Mutations in a nanobody designed against a Corynebacterium cupin domain protein

The target was a cupin domain protein from Corynebacterium: MSTPMNILQVLKDAPPAQPARPRPAVKRLLQGDGANLIVFTFSPGQSLPDHQAAHPIVVQCLSGSLDFGCDGEKVRLEPGTLIHLPDHVVHRVDCPADSEGEAVLLLSMLTGERHP

The starting nanobody, numbered sequentially along the chain, was: QVQLVESGGGVVQTGDSLMLSCTVSGHTSSIAGMGWFRQTPRKQREFVAAIVAKSGSTIYGNSVKGRFTVSRDNAKNMVYLRMNSLKPEDTAVYFCAVDRLTDVPVSLADFYDYWGQGTQVTVSS

In silico complex, binder last:
Amino acid sequence: MSTPMNILQVLKDAPPAQPARPRPAVKRLLQGDGANLIVFTFSPGQSLPDHQAAHPIVVQCLSGSLDFGCDGEKVRLEPGTLIHLPDHVVHRVDCPADSEGEAVLLLSMLTGERHP
Amino acid sequence: QVQLVESGGGVVQTGDSLMLSCTVSGHTSSIAGMGWFRQTPRKQREFVAAIVAKSGSTIYGNSVKGRFTVSRDNAKNMVYLRMNSLKPEDTAVYFCAVDRLTDVPVSLADFYDYWGQGTQVTVSS
Repeated sequence: MSTPMNILQVLKDAPPAQPARPRPAVKRLLQGDGANLIVFTFSPGQSLPDHQAAHPIVVQCLSGSLDFGCDGEKVRLEPGTLIHLPDHVVHRVDCPADSEGEAVLLLSMLTGERHP
Repeated sequence: QVQLVESGGGVVQTGDSLMLSCTVSGHTSSIAGMGWFRQTPRKQREFVAAIVAKSGSTIYGNSVKGRFTVSRDNAKNMVYLRMNSLKPEDTAVYFCAVDRLTDVPVSLADFYDYWGQGTQVTVSS
């Protein structure tokens, strides 16, 4: 008997870092009803350069720290900070080369009902 | 394993329209997004357009917005790129790509797992 809950251990299930690559390791955790949940593990110096998504997103750093760039501004992402973006907004994420260690980013892609 | 085959490229005049097709075959049940990229001989791949498989939501590159339309046929596992008002700057090899890892038609090529061989589009003055 399954439950209606999808219980995820995001930090435990995060992909191993791949420090030799320019991009973070990525793993899809859930393709759920109304949301897709994706986790990234960044090593120092890795980035997701400017890009956009077709759905609104919520991003949060669960471990370590990252820089989030949007509209010419840079915001420090640390655990406890959450950023929401509407669809089609260009952004980037960087793990600075001088970071002390890995960072874990949770992306929630909001695919559900839209409100005017 | 997913295989992609582009078709419909060719030589056209400035102002013409052209439609590219991409046939997606193999293990297609988990495809989340489909996109089009283009590459000139001197440059890196440029994002053109993408479509979310489930929702049909689309993204367009700034240089093609308003002129190009991406669409798909779910029953045939095909994705299309209608290119209107073509300019010489649109001359490139056009690649179809699919993303199976994120449910995101993103404008960043690094998120696409599978790529076609490409089809040449040449727009004459």

All structures and binding effects described here were predicted by computation, and none was measured.

The first step made the CDR1 mutation S30->H, at a serine that only grazed target R28. The change was predicted to be tolerated, and the starting design remained the current lead. The histidine found no stable contact, suggesting that this position contributed little to the interface.

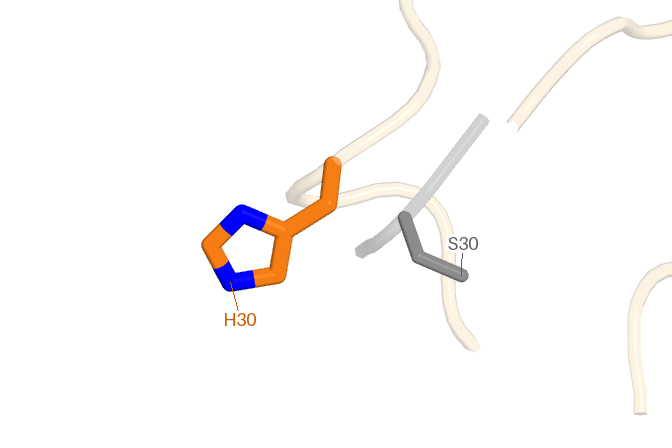
S30->H, with the old side chain gray and the new one orange; target residues, blue in close-ups, are too distant to appear here. Dashes in these pictures mark polar contacts in a single prediction; some don't hold up in repeat predictions, and the text doesn't count them.

In CDR3, P105->L replaced a proline that brushed target Q52, A53 and A54. The design ranked better and became the current lead. L105 packed against target F40 and H51, and binder D103 and V104 gained packing on target M109 and L107, respectively, although binder S107 lost its hydrogen bond to the target Q52 backbone. The leucine probably reached an aromatic surface that the compact proline had left uncovered.

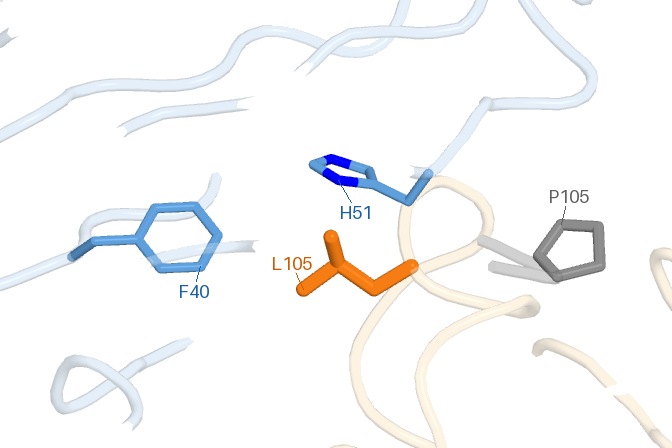
P105->L beside target F40 and H51, with the old binder superimposed on the new pose.

Next, L101->H altered a CDR3 residue whose backbone hydrogen-bonded to target R28. The ranking hardly moved, and leucine was kept. H101 only skimmed target V26 and R28, and the backbone bond from binder R100 to target R28 also disappeared. New packing of binder K54 on target Q31 and binder T102 on target V26 may have compensated.

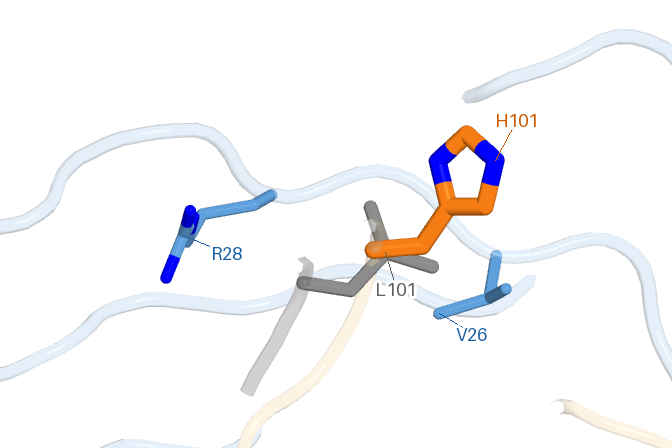
L101->H with target V26 and R28.

The following step combined T58->S, I59->Y, R100->K and L105->P. In CDR2, T58 had made a backbone hydrogen bond to target H88, and I59 had rested on target Q52, A53 and A54. In CDR3, the R100 backbone had bonded to target R28, and L105 had covered target F40 and H51. This variant ranked far worse and was discarded. It could not be placed reliably on the target, so contacts offered no explanation.

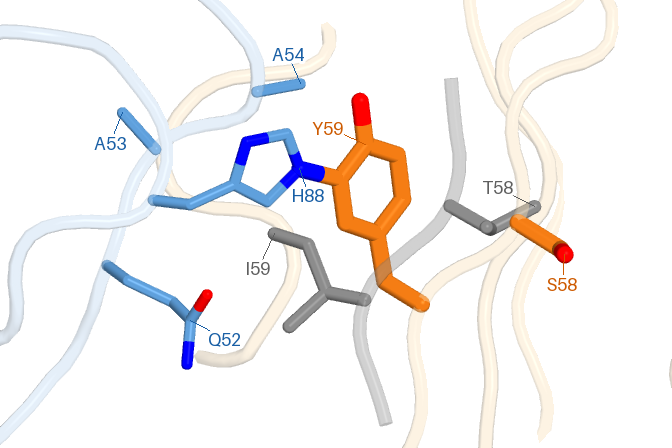
I59->Y and T58->S with target Q52, A53, A54 and H88.

S55->R, D103->Q, L105->I and D110->S were then applied together. S55 in CDR2 had hydrogen-bonded to target H55, D103 had packed on target M109, L105 had lain against target F40 and H51, and D110 in CDR3 had formed a salt bridge with target R23. The result was expected to be a weaker binder and was not kept. R55 now lay against target E113, while the other new residues made only marginal contacts. Loss of the hydrogen bond, the packing or the charge pair could each have contributed.

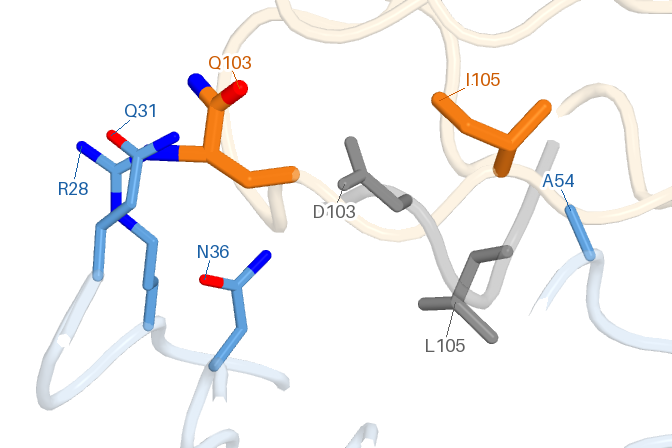
D103->Q and L105->I near target R28, Q31, N36 and A54, with the old binder superimposed on the new pose.

L101->F returned to the leucine whose backbone bonded to target R28. The mutation was predicted to be damaging and was dropped. F101 retained only a glancing contact with that arginine. The bulky ring may have displaced the backbone, but histidine had lost the same bond without penalty, so that loss alone did not explain the result.

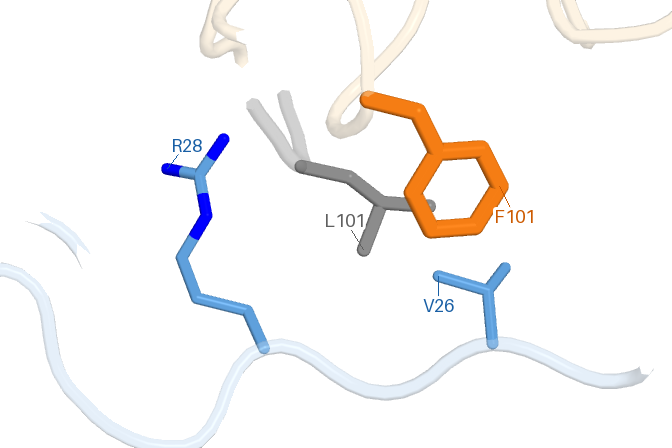
L101->F with target V26 and R28.

Another step introduced R100->L, L101->D, L105->Y and L108->M, all in CDR3. The R100 and L101 backbones had bonded to target R28, L105 had contacted target F40 and H51, and L108 had sat against target L48, P49 and H51. The combination ranked far worse than the current lead and was rejected. No dependable model of the complex emerged, and no single mutation could be blamed.

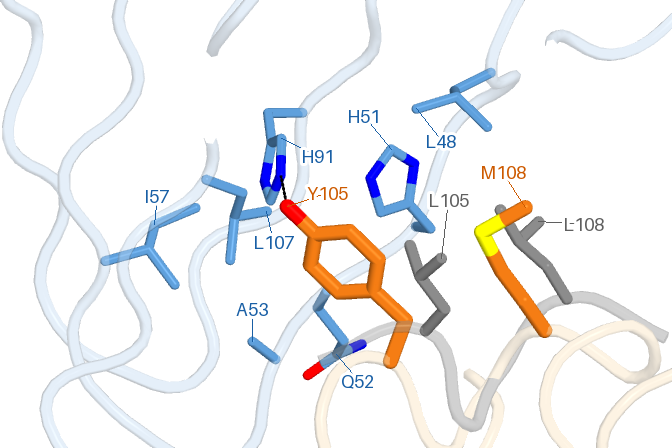
L105->Y and L108->M with target L48, H51, Q52, A53, I57, H91 and L107.

R100->V changed only the arginine, which had reached target R28 through a backbone hydrogen bond. It ranked worse and was set aside. V100 lost that bond, and contacts elsewhere with target H55, M109 and L107 also lapsed. A beta-branched residue here may have altered the course of the loop.

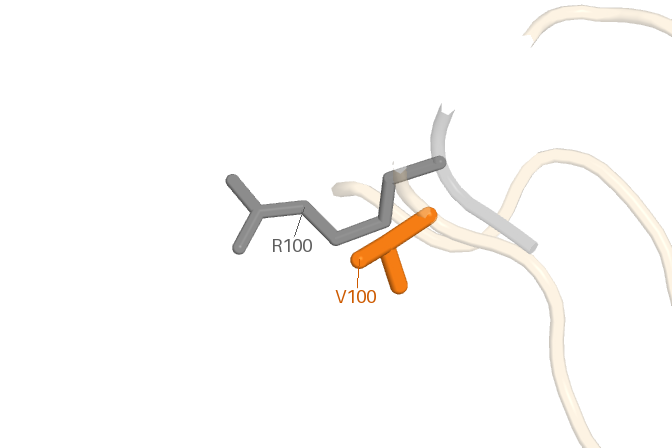
R100->V, with no target residue near enough to be drawn.

L108->V shortened a side chain that spanned target L48, P49 and H51. A weaker binder was expected, so leucine stayed. Of those target residues, valine retained only H51, which suggested that covering this patch required the reach of leucine.

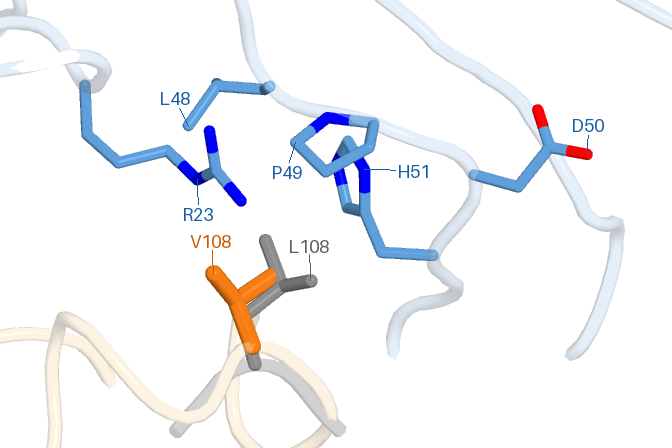
L108->V with target R23, L48, P49, D50 and H51.

In the middle of CDR3, V104->Y replaced a valine lying against target L107 and M109. This mutation was predicted to be advantageous and entered the current lead. The tyrosine packed among target F40, H51, A53, I57, H91 and L107 and hydrogen-bonded to both histidines. Its ring apparently filled a largely hydrophobic pocket while its hydroxyl satisfied the polar part, outweighing the loss of the backbone bond from binder R100 to target R28.

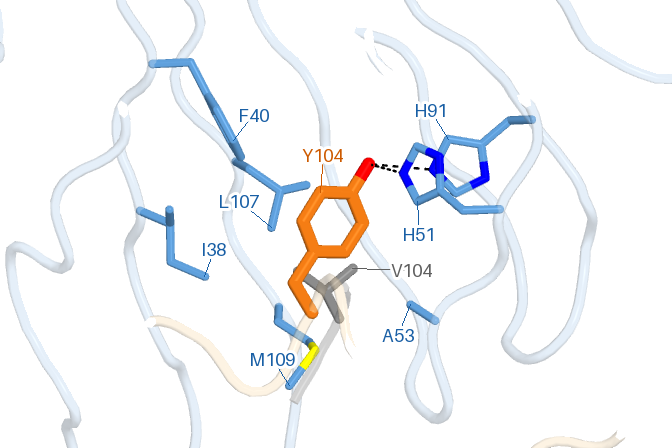
V104->Y with target I38, F40, H51, A53, H91, L107 and M109.

R100->K and S107->T came next, at CDR3 positions that now only brushed the target, the former at R28 and the latter at H51 and Q52. The pair ranked better, and both were carried forward. The new residues touched the same partners just as lightly, while binder I59 gained packing on target H88. A small adjustment of the pose was possible, but the local contacts did not explain the gain.

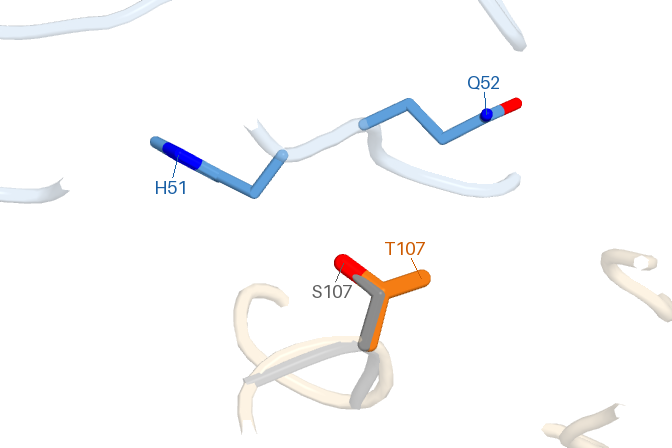
S107->T with target H51 and Q52.

D103->T and D110->R replaced two CDR3 aspartates. D103 had hydrogen-bonded to target N36 and packed on target M109, and D110 had both packed and formed a salt bridge with target R23. Together they were predicted to be damaging, and neither was retained. T103 preserved the contacts of its predecessor, whereas R110 made only a backbone hydrogen bond to target R23. Exchanging a salt bridge for neighboring positive charges was the likelier cause, though it was not tested alone.

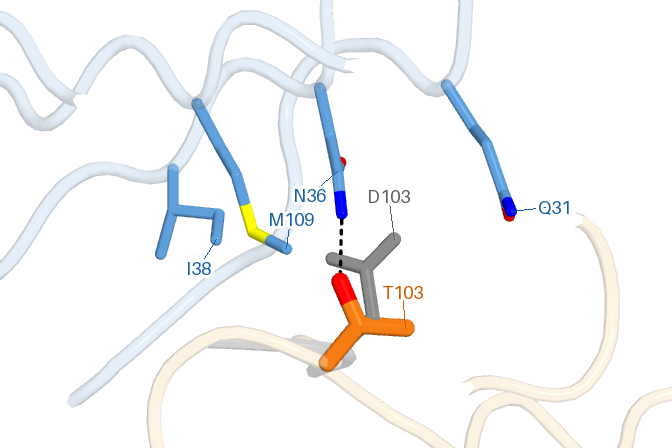
D103->T with target Q31, N36, I38 and M109.

The next step spanned the three CDRs with A32->D, V52->I, S55->D and D99->L. A32 had grazed target R28, V52 had grazed target A54, S55 had hydrogen-bonded to target H55, and D99 had lacked a stable target contact. The variant was expected to be a stronger binder and became the current lead. D32 formed a salt bridge with target R28, I52 packed on target A54, D55 kept the bond to target H55, and L99 remained unengaged. The backbones of binder K100 and L101 also bonded to target R28, while binder D103 lost its hold on target N36 and M109, and binder L105 its packing on target L48. Charge pairing and fuller packing plausibly helped, but the contributions could not be separated.

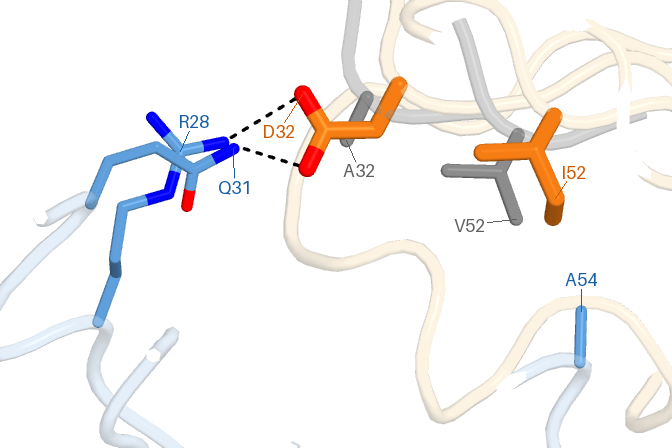
A32->D and V52->I with target R28, Q31 and A54.

D32->S, D55->S, Y104->V and L105->F followed as a group. D32 had paired with target R28, D55 had bonded to target H55, Y104 had occupied the pocket at target H51 and H91, and L105 had rested on target F40. The design ranked far worse and was abandoned. S32 lost the salt bridge, and V104 packed on target I38, L107 and M109 without reaching the histidines. S55 kept its hydrogen bond and F105 spread over target V26, F40 and L48, which apparently could not offset those losses.

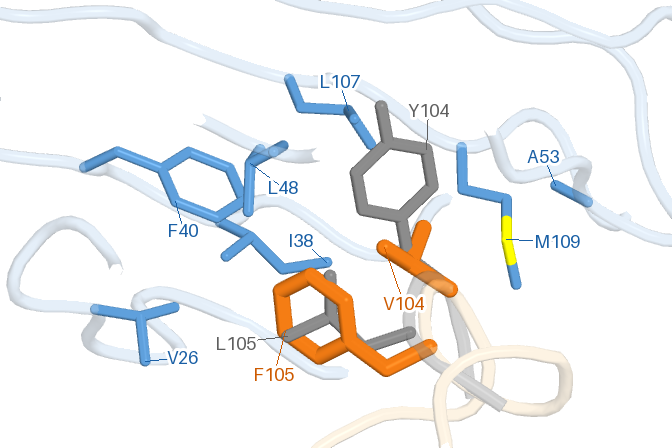
Y104->V and L105->F with target V26, I38, F40, L48, A53, L107 and M109.

L105->P, on its own, restored the starting proline where leucine contacted target F40. It was predicted to be severely damaging, and the current lead stood. Proline still packed on target F40 and H51, so lost local packing was not the explanation. However, binder K100 and L101 lost their backbone bonds to target R28, and binder Y104 exchanged contact with target I57 for target M109. The constrained backbone of proline may have reshaped the loop.

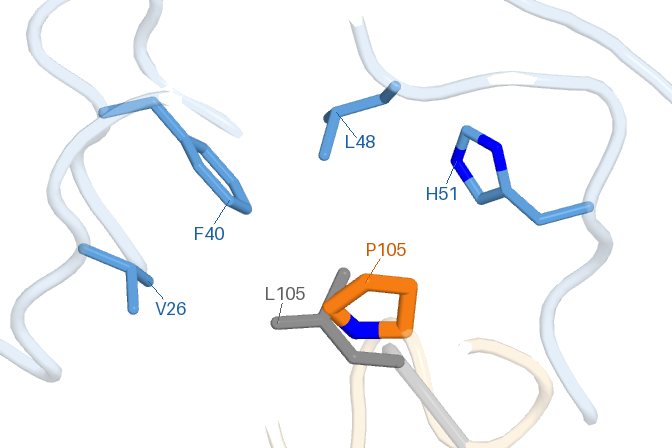
L105->P with target V26, F40, L48 and H51.

I52->V, D55->S, K100->R and Y104->V were then combined. I52 had packed on target A54, D55 had bonded to target H55, the K100 backbone had bonded to target R28, and Y104 had filled the histidine-lined pocket. A much weaker binder was expected, and the set was dropped. S55 retained its bond, but V52 merely brushed target A54, R100 had no lasting contact, and V104 reached only target L107 and M109. The vacated pocket was a plausible cause, though not an isolated one.

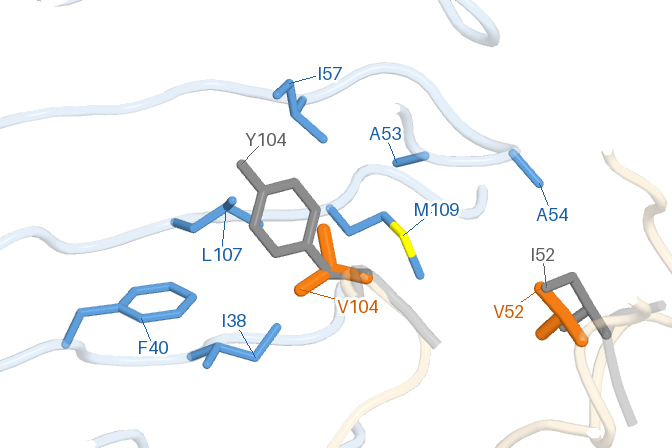
Y104->V and I52->V with target I38, F40, A53, A54, I57, L107 and M109.

D55->S and Y104->P changed the aspartate bonded to target H55 and the tyrosine bonded to target H51 and H91. This pair ranked far worse and was not adopted. Serine again preserved the bond to target H55, while P104 lay on target I38, L107 and M109, and the CDR3 backbone bonds to target R28 disappeared. The pattern pointed to position 104, where proline could supply neither the reach nor the hydroxyl of tyrosine.

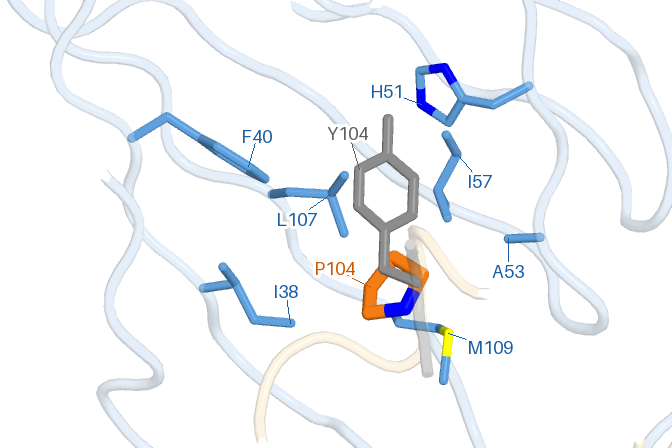
Y104->P with target I38, F40, H51, A53, I57, L107 and M109.

Y104->V and D110->S replaced the pocket tyrosine and the aspartate paired with target R23. The combination was predicted to be highly damaging and left the current lead unchanged. V104 contacted only target L107 and M109, and S110 made a hydrogen bond to target R23 in place of the salt bridge. Both the emptier pocket and the missing charge pair may have mattered.

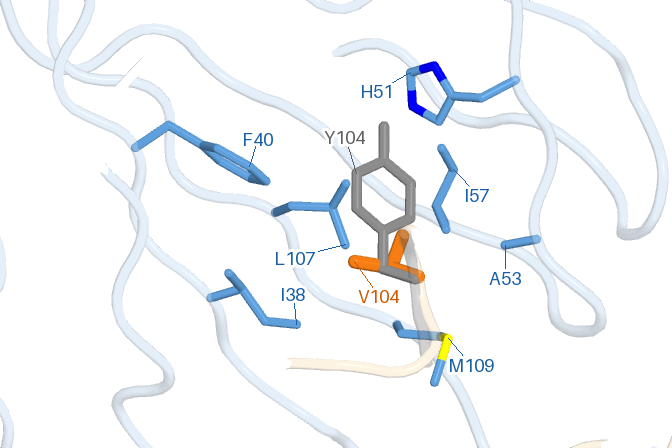
Y104->V with target I38, F40, H51, A53, I57, L107 and M109.

The best design carried A32->D, V52->I, S55->D, D99->L, R100->K, V104->Y, P105->L and S107->T. It ranked far better than the starting nanobody, and its interface was predicted with confidence.

Its sequence was: QVQLVESGGGVVQTGDSLMLSCTVSGHTSSIDGMGWFRQTPRKQREFVAAIIAKDGSTIYGNSVKGRFTVSRDNAKNMVYLRMNSLKPEDTAVYFCAVLKLTDYLVTLADFYDYWGQGTQVTVSS

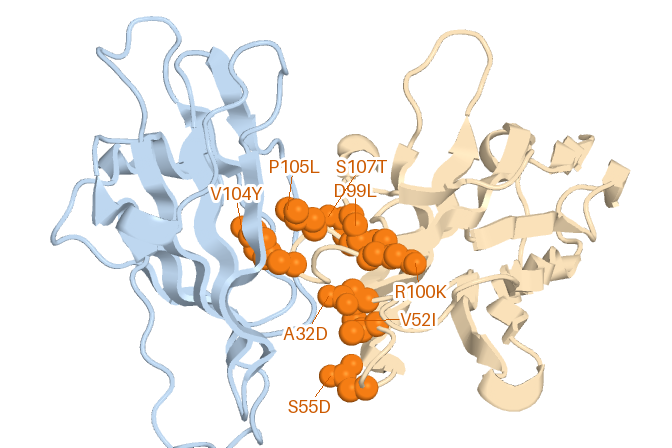
The whole final complex, with the target pale blue, the binder pale orange and the side chains that differ from the start shown as orange spheres.

Overall, the predictions favored an interface carried mainly by CDR3, with tyrosine at binder position 104 packing into the pocket and hydrogen-bonding to target H51 and H91. They also favored leucine at binder position 105, against target F40, and at position 108, against target P49 and H51. Single mutations supported each of these preferences. Evidence from combined mutations favored acidic side chains at binder positions 32 and 110, opposite target R28 and R23, along with isoleucine at position 52 against target A54 and a hydrogen-bonding residue at position 55 beside target H55.

The predictions disfavored proline at binder position 105, valine at 100 or 108, and phenylalanine at 101. They also disfavored combinations that put a small residue at binder position 104 or removed the negative charge at 110.